Target, the co-chaperone DjlA N-terminal domain-containing protein from Bacteroidales: MEELTHDAKIAVLRILNDIINADNIVKDIEVENMNEIARSFELADNYMDEVNNLVTLQALSIVRALSIDLKEKIAQMMGKMIVIDEDINYNEVKLYNAVCESCNIERDFNVEDYPGLTFSGPFVNPEDLMNII

Starting antibody Fv, numbered sequentially along each chain: VH: QVQLVQSGAEVKKPGASVKVSCKASGYTFLKYSINWVRQAPGQGLEWMGDIFPLIGLTQYDKKFQGRVTMTRDTSISTAYMELSRLRSDDTAVYYCARFGGQRRRGEKEYVWGQGTTVTVSS VL: DIQMTQSPSFLSASVGDRVTITCRASQGIRDYLAWYQQKPEKAPKRLIYAADNLVSGVPSRFSGSGSGTEFTLTISSLQPEDFATYYCQQLGYVPWTFGQGTKLEIK

Predicted starting complex, target first:
């Protein structure tokens, strides 16, 4: 695997943080997943200081410059964050799609891969969500 | 029906600027980037740049950096491409296009505008 | 920048022929390649996406193959309406470069 630079690690975590805050409801399991990723990146416990100081547009610019292989891994990480609380939030999916479009990342999230999960937010049925994805 | 409709043909003198519009309909304008591609008479296709309407994020081919500006007006679902300091070799048909969203899991709506002929003559 | 080189640049063929056009990328692009057909005074029409997926409504005589750096568009039995210019486009890395084109003419 190609190794992420420090700046790229912080950029990935900034984008994930934006996703979990998409509807202003942050769940403990999402925060725990953030911390697990930060540990795997070998970041300090106070990594959120750097994450909060990085502007979203700067984070997108950093990720956009990465290789296809790294971008695919990042898309998988975003997809995992969306489904980790067993409830697919439509605002998080919209932000996932916006990040992918901004960073030239091939979208790999498909709601049909998760038939046992529920949906929340303004789109209450899967057909509306398919128009987003 | 997904559609991109461009502004009409333009005739310009060298040194002037041209601004081509591209109005989108039949899909969520904010969701997909609009690309600009040109084609000189008898020549191939040349990608110029794109804009992601949601945040106004642009990317330009270095060949056009400094002369091209891509903008959008989200209230009327319209993208714009402006090319300044025109030269005779900028004579071309200019297209806006949506290259299809993300591609691996099937095709979403993809479309090209009808093209806008820009003639630069001295 | 990724350079896309098509060959041949010019091809003369008869109705019913099997035609093959190649496109070579200067570096690996996985399967991030599209094929287009363009007729005079018309916008390009996409035939193939993701190297080998046929766009809905495109005749089954068209097919694509390849990955990495080398890609092929094949027309299995050429029809009169297939005489056009064909372009590949890579969509792996910005700028989204096109090949120089292959003009297919009737023999």
């Amino acid at each position: 695997m190609e190794e992420l630079t420090h700046d790229a690690k912080i950029a990935v975590l900034r984008i994930l943080n934006d996703i979990i805050n998409a509807d202003n409801i942050v769940k403990d399991i999402e925060v725990e997943n953030m911390n697990e990723i930060a540990r795997s990146f070998e970041l300090a416990d106070n990594y959120m200081d750097e994450v909060n100081n990085l502007v979203t547009l700067q984070a997108l610019s950093i990720v956009r410059a990465l290789s296809i292989d790294l971008k695919e891994k990042i898309a998988q990480m975003m997809g995992k964050m969306i489904v980790i609380d067993e409830d697919i939030n439509y605002n998080e999916v919209k932000l996932y799609n916006a990040v992918c479009e901004s960073c030239n990342i091939e979208r790999d999230f498909n709601v049909e891969d998760y038939p046992g999960l529920t949906f929340s937010g303004p789109f209450v049925n899967p057909e509306d969500l398919m128009n987003i994805i | 029906q997904v559609q991109l409709v461009q502004s009409g043909a333009e005739v310009k003198k060298p040194g002037a600027s041209v601004k081509v519009s591209c109005k989108a309909s039949g899909y969520t304008f904010l969701k997909y980037s609009i690309n600009w591609v040109r084609q000189a008479p008898g020549q191939g296709l040349e990608w110029m740049g794109d804009i992601f309407p949601l945040i106004g994020l642009t990317q330009y081919d270095k060949k056009f950096q400094g002369r091209v500006t891509m903008t959008r007006d989200t209230s009327i679902s319209t993208a714009y491409m402006e090319l300044s300091r025109l030269r005779s070799d900028d004579t071309a048909v200019y297209y806006c296009a949506r290259f299809g969203g993300q591609r691996r899991r099937g095709e979403k709506e993809y479309v090209w505008g009808q093209g806008t002929t820009v003639t630069v003559s001295s | 920048d990724i350079q896309m080189t098509q060959s041949p640049s010019f091809l003369s063929a008869s109705v019913g022929d099997r035609v093959t056009i190649t496109c070579r990328a200067s570096q690996g692009i996985r399967d991030y390649l599209a094929w287009y057909q363009q007729k005079p005074e018309k916008a390009p029409k996409r035939l193939i996406y993701a190297a080998d997926n046929l766009v809905s409504g495109v005749p089954s005589r068209f097919s694509g193959s390849g990955s990495g750096t080398e890609f092929t568009l094949t027309i299995s039995s050429l029809q009169p309406e297939d005489f056009a210019t064909y372009y590949c486009q890579q969509l792996g890395y910005v700028p989204w470069t096109f090949g120089q084109g292959t003009k297919l003419e009737i023999k």

All structures and binding effects described here were computationally predicted, and none was measured.

Design 1, VH Thr58Tyr/Arg103His, made the modelled interaction much weaker and could not be placed reliably on the target. In the parent, VH Thr58 only grazed target Arg64, whereas VH Arg103 held target Glu106 through a salt bridge, packing and a backbone hydrogen bond. A shorter, mostly neutral histidine would probably lose that salt bridge, though neither mutation was tested alone.

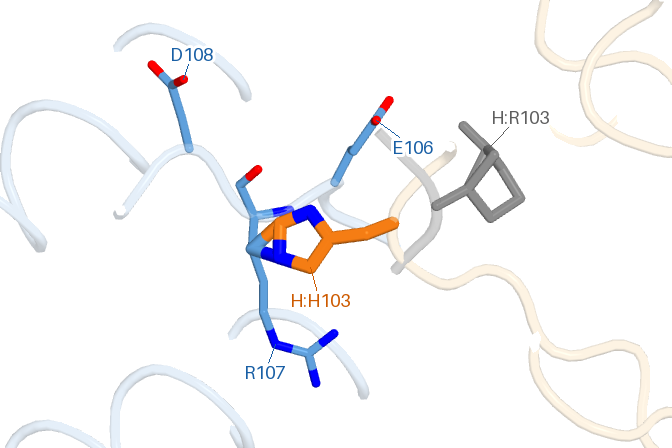
VH Arg103His near target Glu106, Arg107 and Asp108, with the old side chain gray, the new one orange and target residues blue. The close-ups each come from a single predicted structure, whose polar contacts are dashed; the description keeps to bonds found in a majority of the models.

Design 2 carried VH Tyr32Asp/Phe52Leu, and the predicted interaction weakened sharply, leaving no dependable pose. VH Phe52 had lain against target Ala98, Glu101 and Ser102, while VH Tyr32 brushed target Glu101 and Arg107. Leucine may have covered that helical patch poorly, or aspartate may have been repelled by the glutamate.

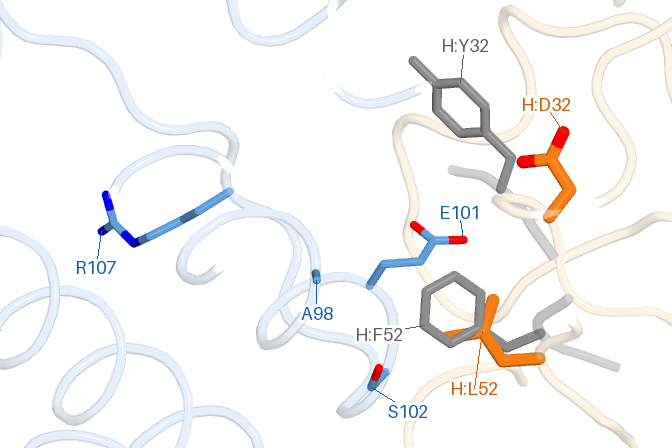
VH Tyr32Asp/Phe52Leu with target Ala98, Glu101, Ser102 and Arg107.

Design 3, VH Leu54Ile/VL Arg30Phe, was far weaker in the model, and its placement was uncertain. VH Leu54 had hardly reached target Ala98, but VL Arg30 had packed against target Ile68 and formed salt bridges with Asp69 and Glu72. Phenylalanine cannot pair with those carboxylates, which offered one plausible explanation.

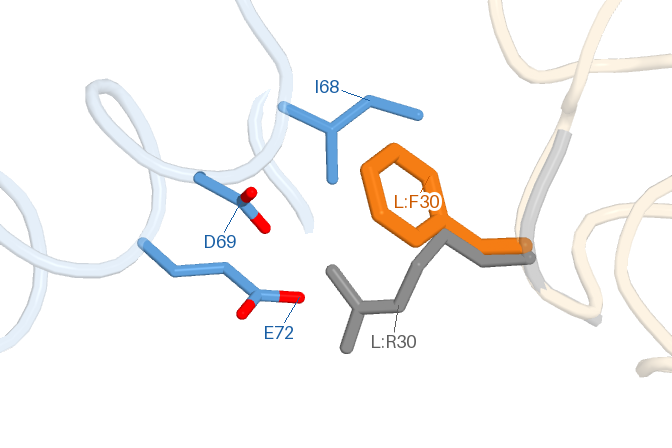
VL Arg30Phe, laid onto the parent's pose, with target Ile68, Asp69 and Glu72.

In design 4, VH Leu57Phe weakened the modelled interaction. The leucine had rested against target Arg64 and Ser102. The variant gave no trustworthy pose, so contacts could not explain why the larger ring fared worse in this parent.

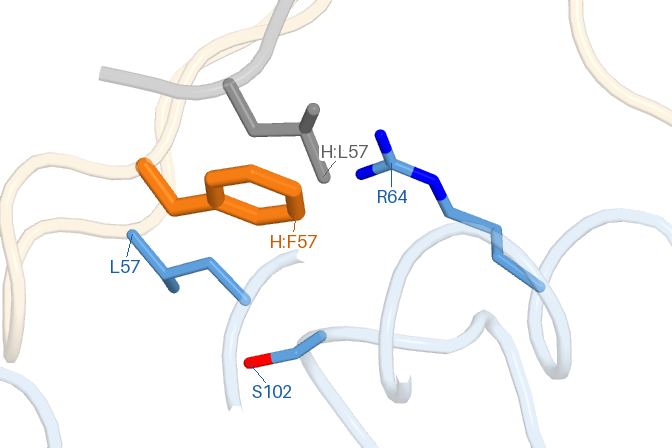
VH Leu57Phe with target Leu57, Arg64 and Ser102.

Design 5, VL Tyr32Lys, left the computed interaction much weaker, with no settled pose. The tyrosine had covered target Ile68, and a flexible, charged lysine was presumably a poor partner for that hydrophobic side chain.

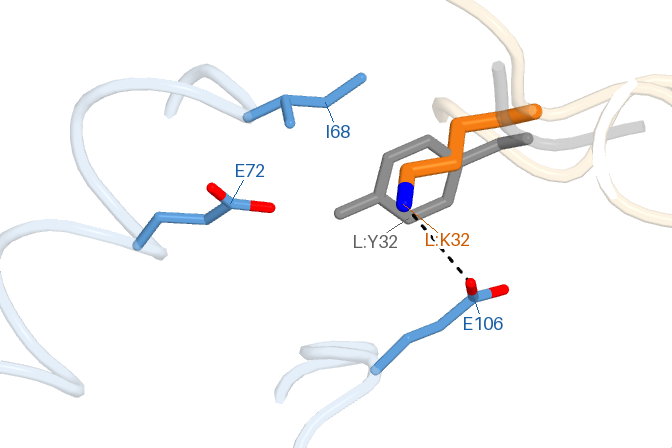
VL Tyr32Lys with target Ile68, Glu72 and Glu106.

With VL Tyr93Val in design 6, the modelled interaction weakened greatly and its geometry became uncertain. This CDR-L3 tyrosine had both packed against target Ile68 and hydrogen-bonded to its backbone. Valine, short and lacking a hydroxyl, probably could not fill that role.

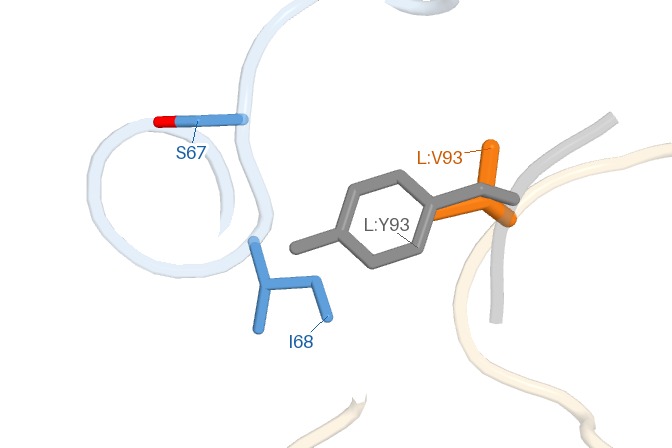
VL Tyr93Val with target Ser67 and Ile68.

Design 7 combined VH Ser33Asn/VL Val94Asp, strengthened the modelled interaction and became the parent. VL Val94 had only skimmed target Asn104, whereas the aspartate formed a salt bridge with target Arg64. VH Asn33 kept the serine's main-chain hydrogen bond to target Glu101, and its side chain now bonded to that residue's backbone. Elsewhere, VH Asp50 also paired with target Arg64, VH Ile55 and Leu57 met target Leu57, and VH Leu57 left target Ser102. Surrounding the arginine with negative charge looked helpful, but the two mutations' contributions were not separated.

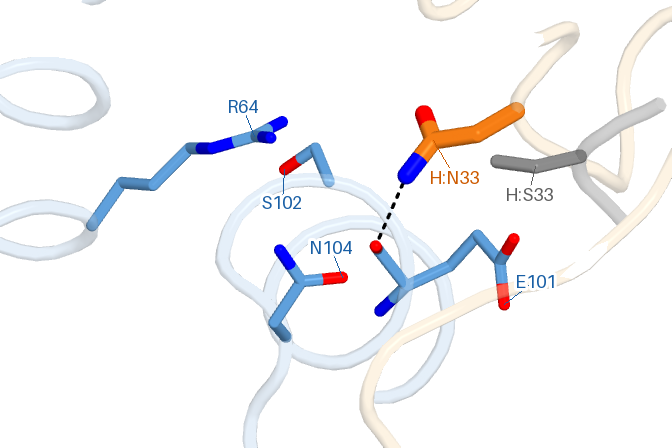
VH Ser33Asn with target Arg64, Glu101, Ser102 and Asn104.

Design 8, VH Asn33Tyr/VL Tyr93His, gave a far weaker predicted interaction than the new parent, and no reliable pose. VH Asn33 had hydrogen-bonded to target Glu101, and VL Tyr93 had lain over target Ser67 and Ile68. Tyrosine may have crowded the first site, while histidine offered less surface at the second.

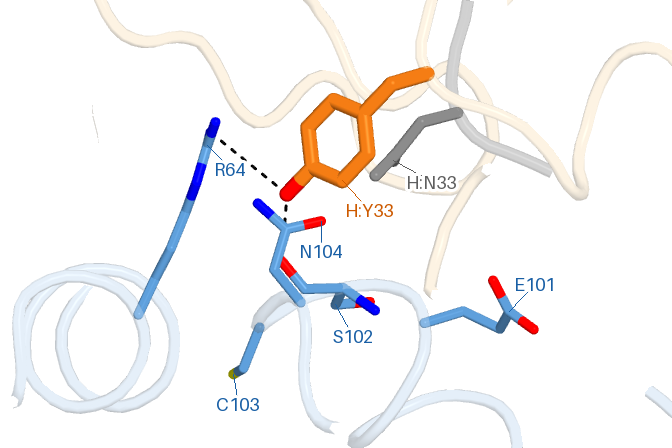
VH Asn33Tyr with target Arg64 and Glu101 through Asn104.

VH Lys31Tyr/Asn33Tyr, design 9, also weakened the modelled interaction severely, leaving its arrangement unresolved. VH Lys31 had bonded to the backbone of target Asn131 and touched Ile133, while VH Asn33 held target Glu101. The tyrosine at VH position 33 was again a suspect, though it was not isolated.

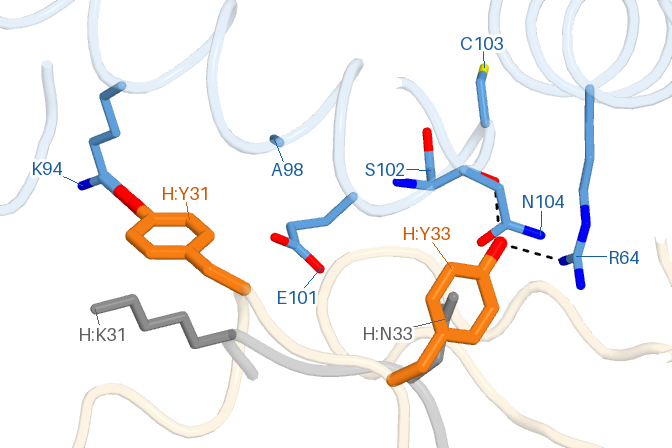
VH Lys31Tyr/Asn33Tyr with target residues including Lys94, Ala98, Glu101 and Asn104.

Design 10 applied VH Leu57Phe to the current parent, and the modelled interaction grew stronger. Where leucine had contacted only target Leu57, the ring spread across target Leu57, Leu60, Ser61, Arg64 and Ser102, although VH Ile55 lost its contact with target Leu57. A broad aromatic face seemed to suit this helical surface. The same mutation had hurt in design 4, so its benefit apparently depended on one or both mutations from design 7. It was carried forward.

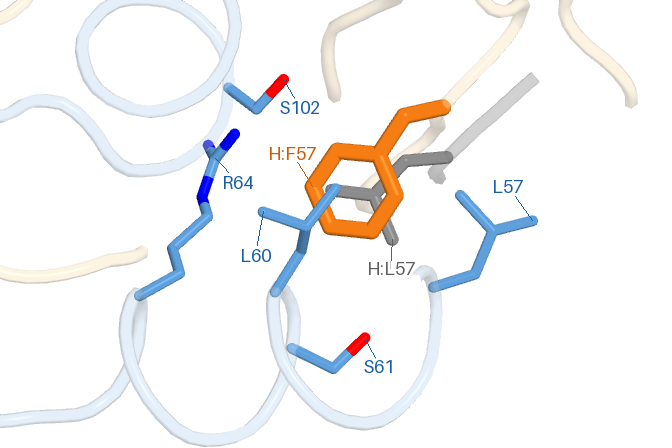
VH Leu57Phe with target Leu57, Leu60, Ser61, Arg64 and Ser102.

In design 11, VH Asn33Tyr/Phe57Ser, the computed interaction became much weaker and no pose was convincing. Serine was presumably too small to replace the ring's broad packing, and tyrosine again replaced the asparagine bonded to target Glu101. Either change could have been responsible.

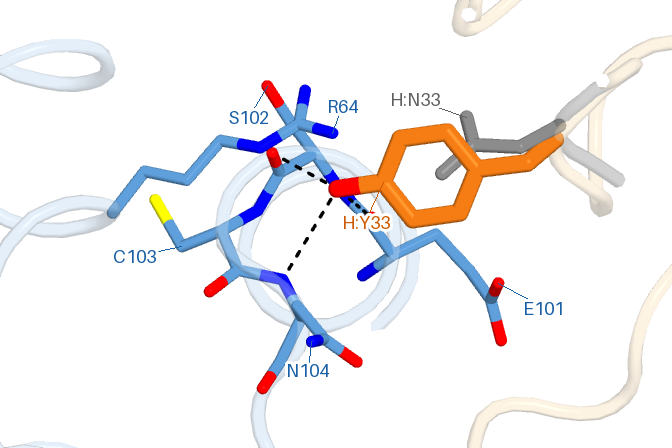
VH Asn33Tyr beside target Arg64 and Glu101 through Asn104.

Design 12, VH Lys31Tyr/VL Asp94Trp, greatly weakened the predicted interaction and could not be positioned with confidence. VH Lys31 had contacted target Asn131 and Ile133, and VL Asp94 had paired with target Arg64. Tryptophan cannot make that salt bridge, and added bulk at either site may also have mattered.

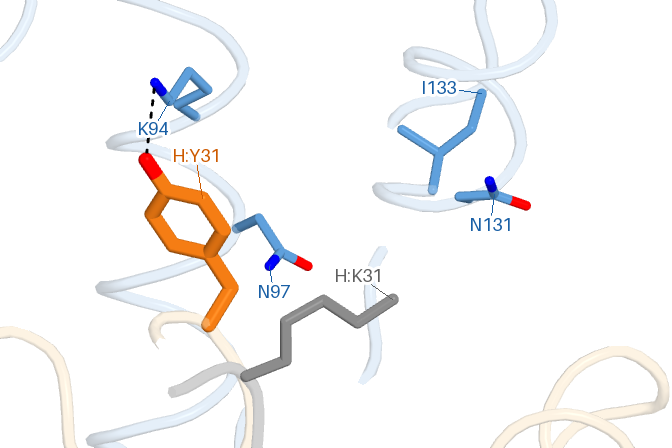
VH Lys31Tyr with target Lys94, Asn97, Asn131 and Ile133.

VL Asp52Ser, design 13, left the modelled interaction essentially unchanged and was not kept. Neither side chain at this CDR-L2 position made lasting contact with the target. New packing between VH Leu54 and target Ile133 brought no evident benefit.

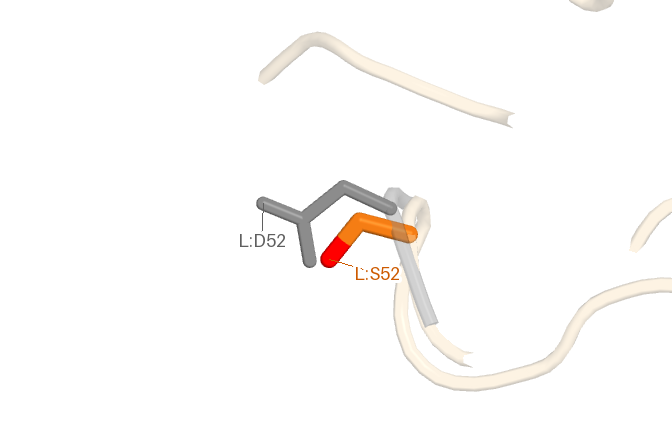
VL Asp52Ser, with no target residue close enough to draw.

Design 14 carried VL Asp94Leu, which made the modelled interaction far weaker. Leucine still lay against target Arg64, but the salt bridge was gone, as was the packing of VH Asn33 against target Glu101 and of VH Gln102 against target Glu106. This single mutation suggested that the position needed its negative charge, and that touching the arginine was not enough.

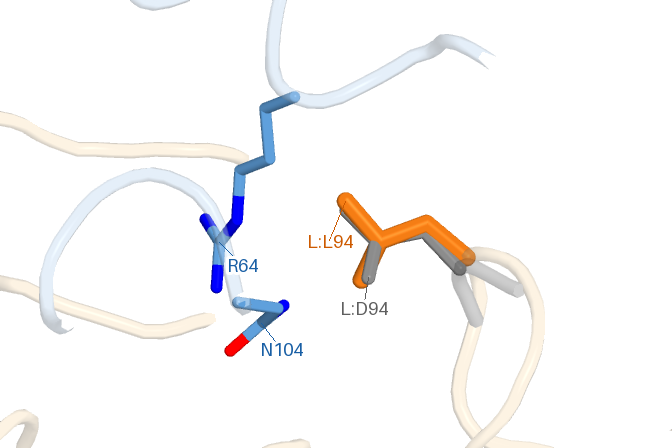
VL Asp94Leu with target Arg64 and Asn104.

With VH Lys31Thr in design 15, predicted strength stayed about level, and the parent was retained. Threonine gave up the lysine's contacts with target Asn131 and Ile133 and only grazed Glu101, while VH Ile55 regained target Leu57. Those contacts at the target's C-terminus therefore appeared dispensable.

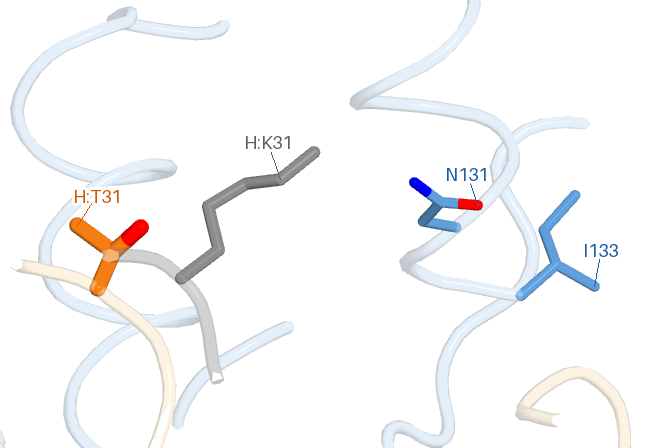
VH Lys31Thr with target Asn131 and Ile133.

Design 16, VH Lys31Asp/Gly100Thr, produced a stronger modelled interaction and became the parent. VH Asp31 lost the lysine's C-terminal contacts and scarcely reached target Glu101. VH Thr100 lightly touched target Glu101 and Asn104, where glycine had made no steady contact. The gains lay elsewhere: the backbones of VH Gly101 and VL Leu91 hydrogen-bonded to target Asn104, and VH Gln102 bonded to target Glu101. Replacing a flexible glycine may have steadied CDR-H3, but neither mutation could be credited alone.

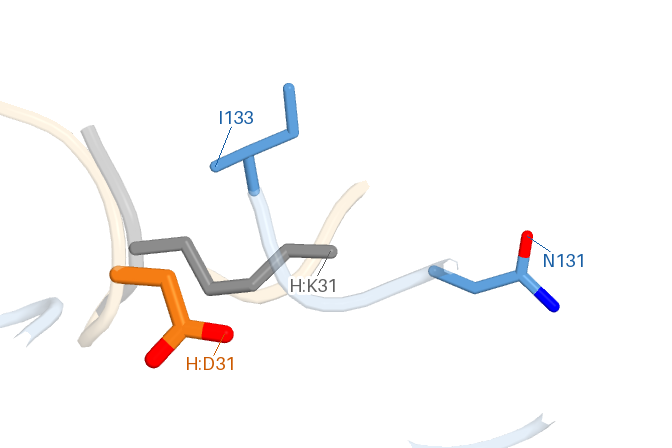
VH Lys31Asp with target Asn131 and Ile133.

Design 17, VH Gln102Asn/VL Tyr93Asn, weakened the modelled interaction and was dropped. VH Gln102 had hydrogen-bonded to target Cys100, Glu101 and Asn104 and packed against Ile105 and Glu106, but the shorter asparagine reached only Asn104 and Ile105. VL Asn93 exchanged the tyrosine's hold on target Ser67 and Ile68 for hydrogen bonds to Lys71 and the Leu66 backbone. Those bonds apparently did not compensate, even with added packing of VH Ile55 against target Leu57 and VH Phe57 against target Arg64.

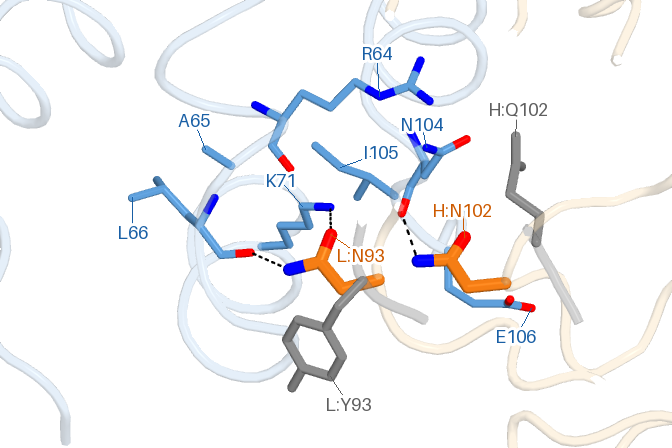
VH Gln102Asn/VL Tyr93Asn with target residues including Leu66, Lys71, Asn104, Ile105 and Glu106.

Design 16 was the best overall, carrying VH Lys31Asp/Ser33Asn/Leu57Phe/Gly100Thr and VL Val94Asp. Its modelled interaction was far stronger than the starting design's, and its interface was predicted with confidence.

Final sequence: VH: QVQLVQSGAEVKKPGASVKVSCKASGYTFLDYNINWVRQAPGQGLEWMGDIFPLIGFTQYDKKFQGRVTMTRDTSISTAYMELSRLRSDDTAVYYCARFTGQRRRGEKEYVWGQGTTVTVSS VL: DIQMTQSPSFLSASVGDRVTITCRASQGIRDYLAWYQQKPEKAPKRLIYAADNLVSGVPSRFSGSGSGTEFTLTISSLQPEDFATYYCQQLGYDPWTFGQGTKLEIK

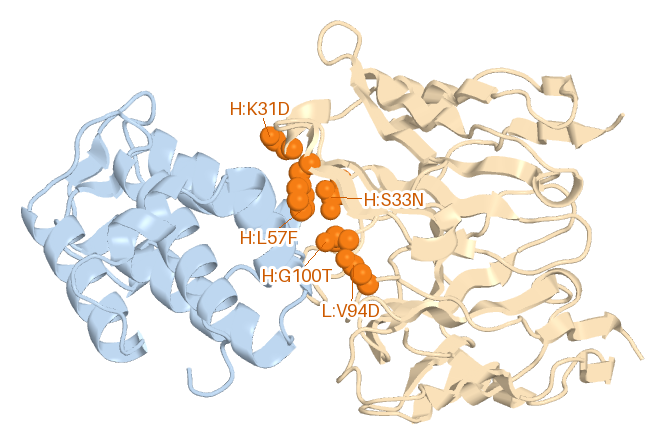
The final complex, with the target pale blue, the binder pale orange and side chains that differ from the start as orange spheres.

The predictions favored a binder that matched the target's charges. Target Arg64 was met by acidic VL Asp94 and VH Asp50. Its acidic residues were met by arginines: VL Arg30 at Asp69 and Glu72, VH Arg103 at Glu72, and VH Arg105 at Glu101, although VH Glu109 remained a potentially repulsive neighbor of that last glutamate. Aromatic rings supplied much of the packing, with VH Phe52 and Phe57 on the helical surface, VL Tyr32 and Tyr93 around target Ile68, and VL Trp96 against target Asn104. The advantage of VH Phe57 appeared only once VH Asn33 and VL Asp94 were present. The target stretch from Cys100 to Glu106 favored hydrogen-bond partners, including a compact amide at VH position 33, a longer one at VH position 102 and the CDR-H3 backbone.

VH position 31 and VL position 52 tolerated small polar replacements. The predictions disfavored removing the rings around target Ile68 or putting a hydrophobic residue in place of VL Asp94. On the less direct evidence of paired mutations, they also argued against tyrosine at VH position 31 or 33, shrinking VH Phe52 or Phe57, and giving up VL Arg30 or VH Arg103.